Designing a minibinder against the mercuric resistance operon regulatory protein

Target sequence: MNGLTISQIAKASNVNIETVRYYEKRGLISEPPRTESGYRMFSEEVIQDIQFIKRAQDIGFTLEEIKTLVIASHNEDFHSEEIYEFAMNKIHEIEKKIHDFNHMKSLLGDLAAKCPGSGVPKDQCPIITNLSKGKIEDG

Starting binder sequence: DEAGDELFDFAESLARELAERADNEFASPRLLDELLRRVREFARERGIDSEGGRDMARLMFRDFALEAARRQ

The site on this Bacillales protein includes helical residues Glu18, Arg21, Tyr22, Tyr23, Lys25, Arg26, Gln57, Asp58, Leu63, Glu65 and Lys90, and loop residues Asn16 and Gly60 to Thr62. The 72-residue binder starts out facing it with helices 1 and 3.

All structures and outcomes here come from computation, not experiment. Mutations are always in the binder, and each design is built from and compared with the reference, the best design so far.

Helix 1 residue Phe8 packs on target Tyr22 and Lys25, which Glu12 only grazes, while Leu59 in helix 3 lies against target Tyr22 and Tyr23. Would Phe8Glu + Glu12Ser + Leu59Thr make the binder better?

Result: Probably not; it looks worse, and no reliable pose emerges. Polar replacements may cover the tyrosines poorly.

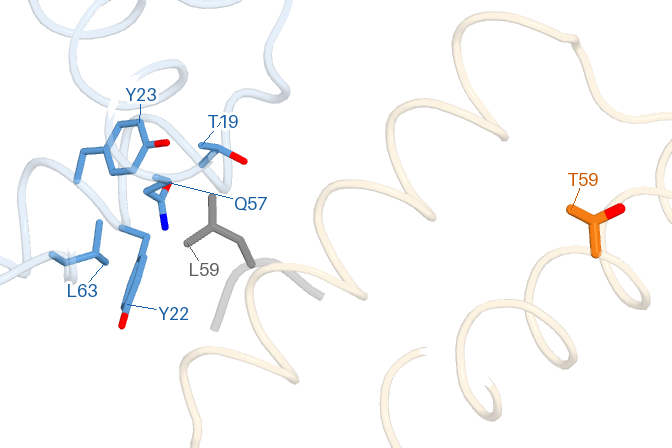
Leu59Thr near target Tyr22 and Tyr23, with the old side chain gray, the new one orange and target residues blue. In every panel, a dashed line is a polar contact in that particular model; the text follows the consensus of the predictions, so the two can differ.

Would Phe8Thr + Leu59Gln, replacing the same two hydrophobic contacts with the target's tyrosines, likely compromise the binder's hold?

Result: Yes, it probably would. The binder's placement becomes uncertain, again suggesting that this patch needs nonpolar partners.

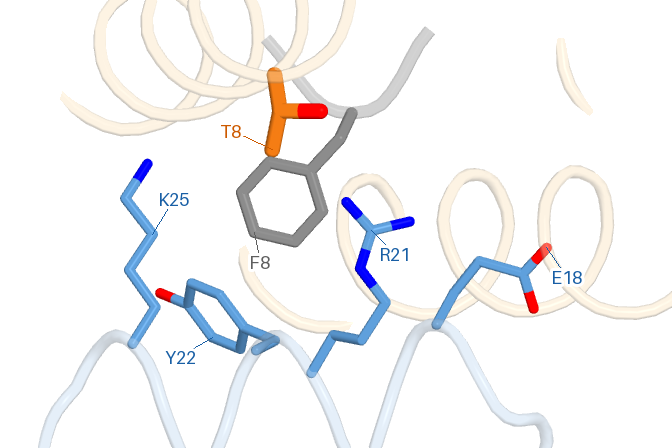
Phe8Thr beside target Arg21, Tyr22 and Lys25.

Glu12 is at the interface's edge, and Leu66 in helix 3 rests on target Gly60. What consequence does Glu12Met + Leu66Arg have for binding?

Result: Predicted binding weakens, with no dependable pose. Glycine exposes the backbone to close packing, which may suit leucine better than charged arginine, though Met12 could also contribute.

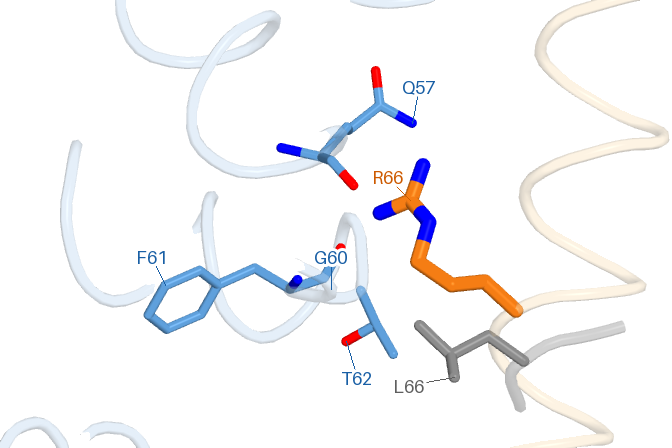
Leu66Arg beside target Gly60, Phe61 and Thr62.

Arg70 in helix 3 hydrogen-bonds to the target's Gly60 backbone, packs on Thr62 and forms salt bridges with Glu65 and Glu93, but lies near positive Lys90. Would Phe8Leu + Leu59Gln + Arg70Asp, which also alters both tyrosine contacts, improve the binder?

Result: Probably not; it looks worse and cannot be placed confidently. Aspartate may repel the target's glutamates, while Gln59 again puts a polar group by the tyrosines.

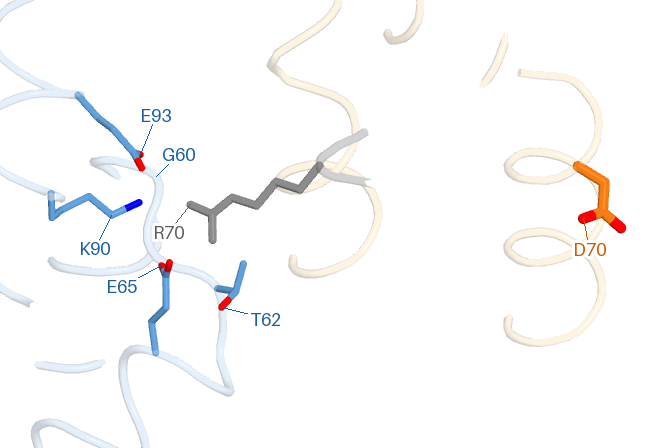
Arg70Asp among target Glu65, Lys90 and Glu93.

Next to Phe8, Asp9 brushes target Lys25, and Asp55 in helix 3 hydrogen-bonds to target Asn16. Would Phe8Glu + Asp9Lys + Asp55Asn likely loosen the hold?

Result: Yes, probably, and the pose is unresolved. Losing the ring and placing a positive charge by target Lys25 are both plausible causes.

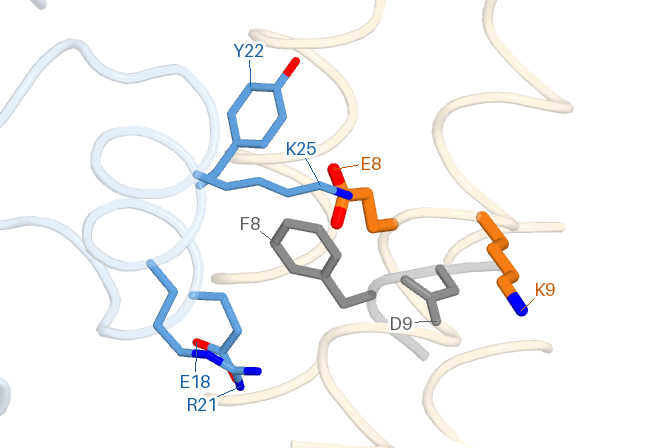
Phe8Glu and Asp9Lys near target Arg21, Tyr22 and Lys25.

Glu67 in helix 3 packs on target Thr62, and Arg70 sits among target Glu65, Glu93 and Lys90. How does Glu67Gln + Arg70Gln affect binding?

Result: Predicted binding strengthens, and this design becomes the reference. Gln67 still packs on Thr62, and Gln70 hydrogen-bonds to both glutamates. A neutral amide may satisfy them without repelling Lys90.

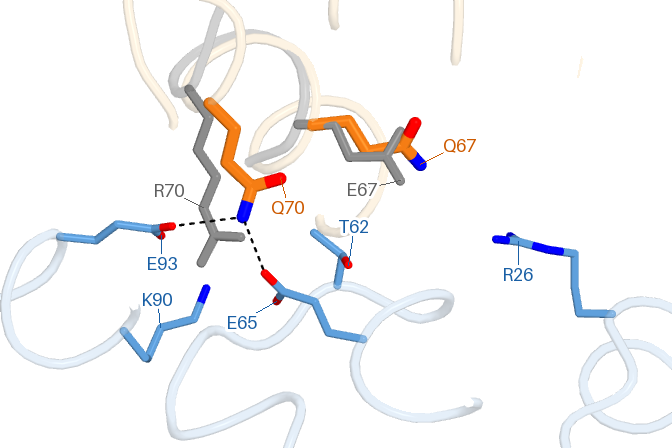
Arg70Gln and Glu67Gln near target Thr62, Glu65, Lys90 and Glu93.

Arg62 in helix 3 forms a salt bridge with target Asp58, and Gln70 bonds to target Glu65 and Glu93. Would Arg62Gln + Gln70Arg make the binder better?

Result: Probably not; it looks worse. Gln62 only grazes target Gln57, and Gln67 leaves target Thr62. Arg70 regains its salt bridges but is again close to Lys90. That repulsion or the lost Asp58 pairing could be responsible.

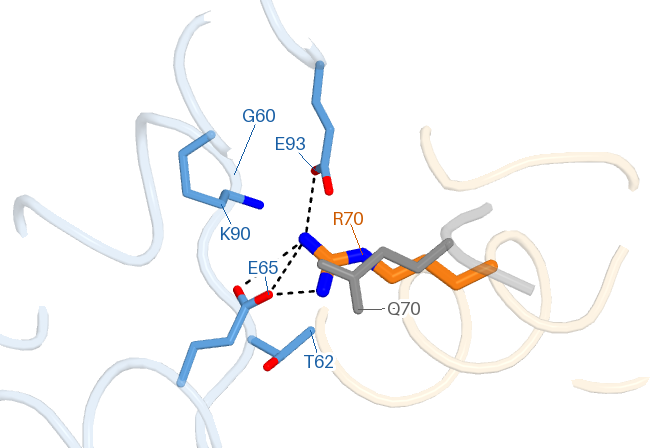
Gln70Arg among target Glu65, Lys90 and Glu93.

Phe8 now packs on target Arg21 and Lys25, Gly52 in helix 3 skims target Asn16 and Glu18, and Leu66 covers target Gly60. Would Phe8Tyr + Gly52Met + Leu66Val likely compromise the hold?

Result: Yes, the predicted loss is large, leaving no reliable pose. Tyrosine and methionine may crowd the interface, while shorter valine may not reach Gly60.

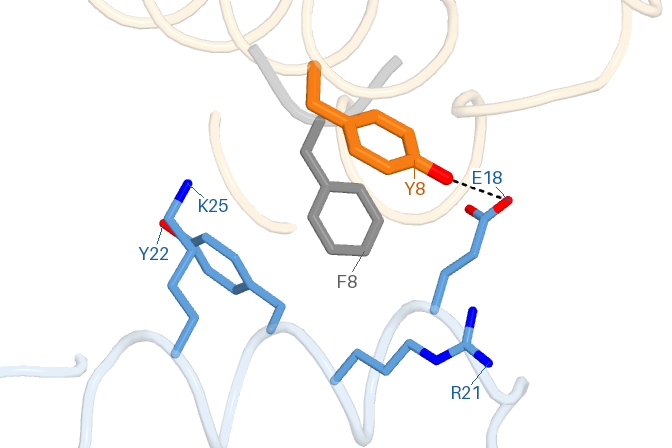
Phe8Tyr beside target Arg21, Tyr22 and Lys25.

Gly52 lies near target Asn16, Asp55 bonds to it, and Gln70 bonds to the target's two glutamates. What does Gly52His + Asp55Asn + Gln70Asn do to binding?

Result: Predicted binding becomes much weaker, and placement is uncertain. Asn70 keeps the amide but is one carbon shorter and may fall short of its partners; histidine may also lack room.

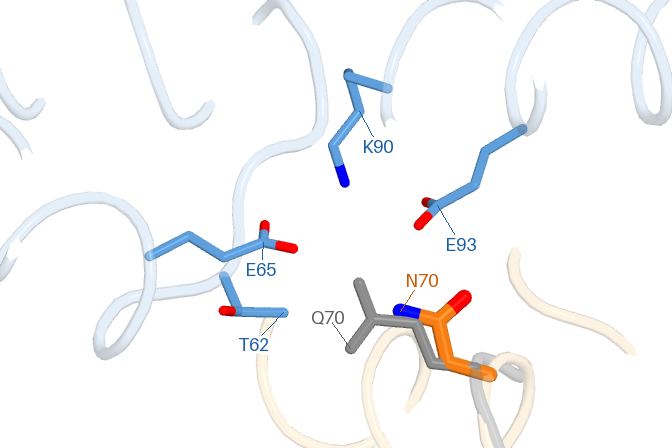
Gln70Asn near target Glu65, Lys90 and Glu93.

In the reference, Glu12 forms a salt bridge with target Lys25, and Glu25 in helix 2 forms another with target Lys97. Would Glu12Leu + Glu25Gln improve the binder?

Result: Probably not; it looks worse. Leu12 finds no lasting contact, and Gln25 packs on target Phe101. That packing apparently cannot replace two charge pairs.

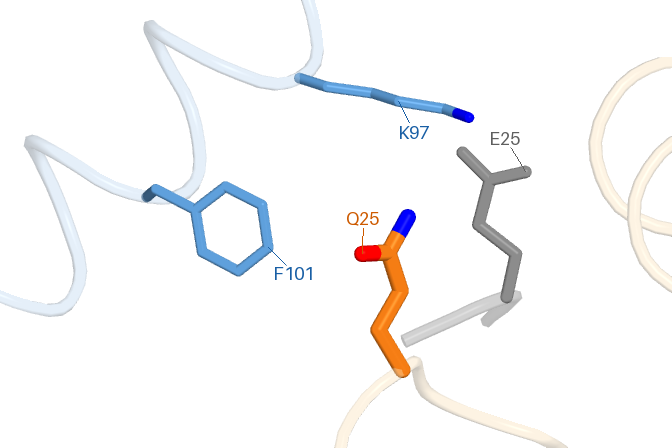
Glu25Gln near target Lys97 and Phe101.

Glu51 in helix 3 lightly touches target Asn16, and Leu59 packs on target Tyr23. Would Glu51Asp + Leu59Lys likely weaken the hold?

Result: Yes, probably by a lot, with no dependable pose. Burying lysine's charge against the tyrosine seems a likelier cause than shortening a peripheral acid.

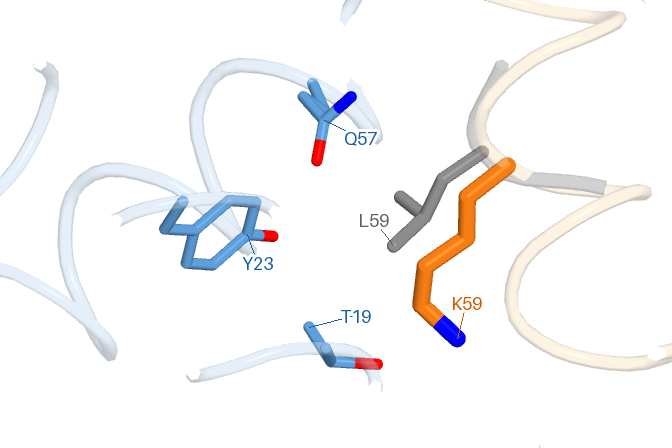
Leu59Lys near target Thr19, Tyr23 and Gln57.

Phe26 in helix 2 packs on target Met104, and Leu59 on target Tyr23. What consequence does Phe26Leu + Leu59Phe have for binding?

Result: Predicted binding falls sharply, and the pose is unresolved. Both positions stay hydrophobic, so shape may matter: a ring could be too bulky at 59, or leucine too small at 26.

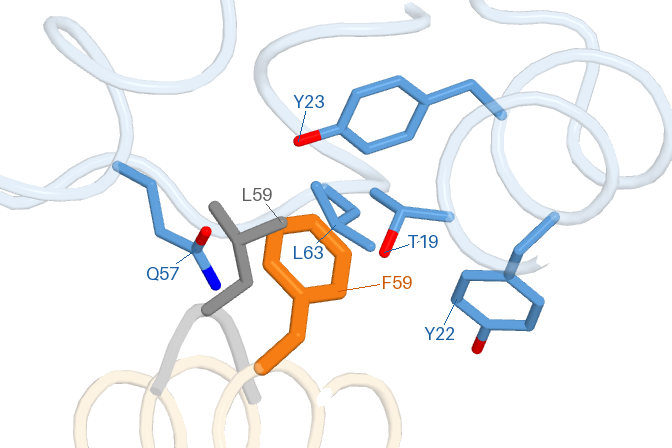
Leu59Phe near target Tyr22, Tyr23 and Gln57.

Ser28 in helix 2 and Ala68 in helix 3 make no lasting target contact, whereas Leu59 meets target Tyr23. Would Ser28Gln + Leu59Val + Ala68Val make the binder better?

Result: Probably, yes, and it becomes the reference. Val59 packs on target Tyr22, and its backbone hydrogen-bonds to target Gln57, on which Arg62 now packs. The Asp5 salt bridge to target Arg21 and the Gln67 contact with target Thr62 disappear. Compact, nonpolar valine may seat the helix better, although Gln28 and Val68, still without steady contacts, could help indirectly.

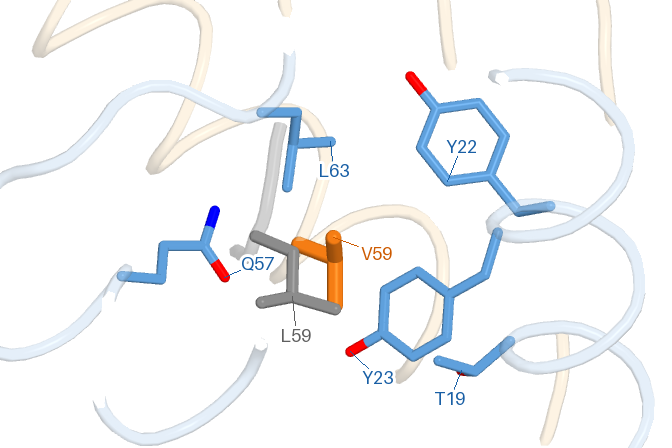
Leu59Val near target Tyr22, Tyr23 and Gln57.

Glu51 grazes target Asn16, and Met60 in helix 3 packs on target Tyr22. Would Glu51His + Met60Gln likely compromise the hold?

Result: Yes, probably severely, and no reliable pose remains. Glutamine is about methionine's size, so its polarity against the ring is a plausible cause, though His51 cannot be excluded.

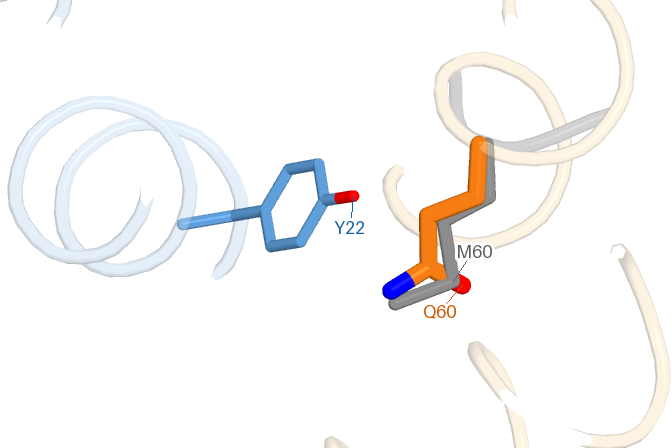
Met60Gln beside target Tyr22.

Phe8 packs on target Tyr22 and Lys25, while Asp49, in a loop, has no steady partner on the target. How does Phe8Met + Asp49Asn affect binding?

Result: Predicted binding strengthens, making this the reference. Met8 packs on target Arg21, Tyr22 and Lys25. Asp5 regains its salt bridge with Arg21, Asp9 forms one with Lys25, and Glu12 hydrogen-bonds to Tyr22. Long, flexible methionine may let helix 1 settle better than a ring or branched leucine does. Asn49 makes no lasting contact, and its contribution is unknown.

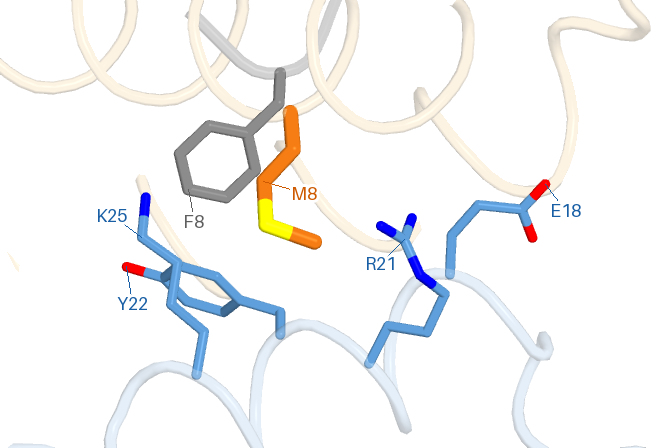
Phe8Met beside target Arg21, Tyr22 and Lys25.

Arg62 packs on target Gln57 and pairs with target Asp58. Asp63, also in helix 3, forms a salt bridge with target Arg26, packs on target Leu63 and hydrogen-bonds to its backbone. Would Arg62Gln + Asp63Thr improve the binder?

Result: Probably not; it looks far worse and cannot be placed confidently. Removing both charges likely breaks two neighboring anchors.

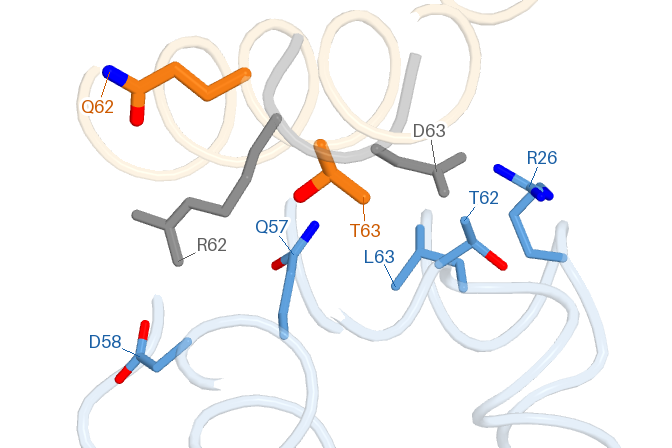
Asp63Thr and Arg62Gln near target Arg26, Gln57, Asp58 and Leu63.

The best design overall carries Phe8Met + Ser28Gln + Asp49Asn + Leu59Val + Glu67Gln + Ala68Val + Arg70Gln. It has a confidently modelled interface and is predicted to bind far better than the start.

Final binder sequence: DEAGDELMDFAESLARELAERADNEFAQPRLLDELLRRVREFARERGINSEGGRDMARVMFRDFALQVAQRQ

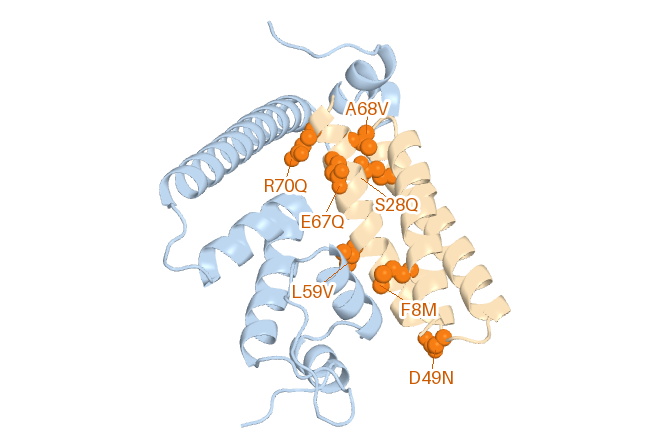
The final complex, with the target pale blue, the binder pale orange and side chains that differ from the start as orange spheres.

Because mutations came in groups, preferences at single positions are inferences. The predictions favor nonpolar cover for target Tyr22: methionines at binder positions 8, 56 and 60, and compact valine at 59. Around that patch they favor complementary charges, with binder Asp5, Asp9 and Glu12 facing target Arg21 and Lys25, Arg62 facing target Asp58, and Asp63 facing target Arg26. Binder Asp55 bonds to target Asn16, Leu66 covers target Gly60, and neutral glutamines at 67 and 70 meet target Thr62 and Glu65.

The predictions argue against polar or charged side chains at binder positions 8, 59 and 60, a ring at 59, bulk at 52, a charged or shortened residue at 70, and giving up the salt bridges made by positions 12, 62 and 63.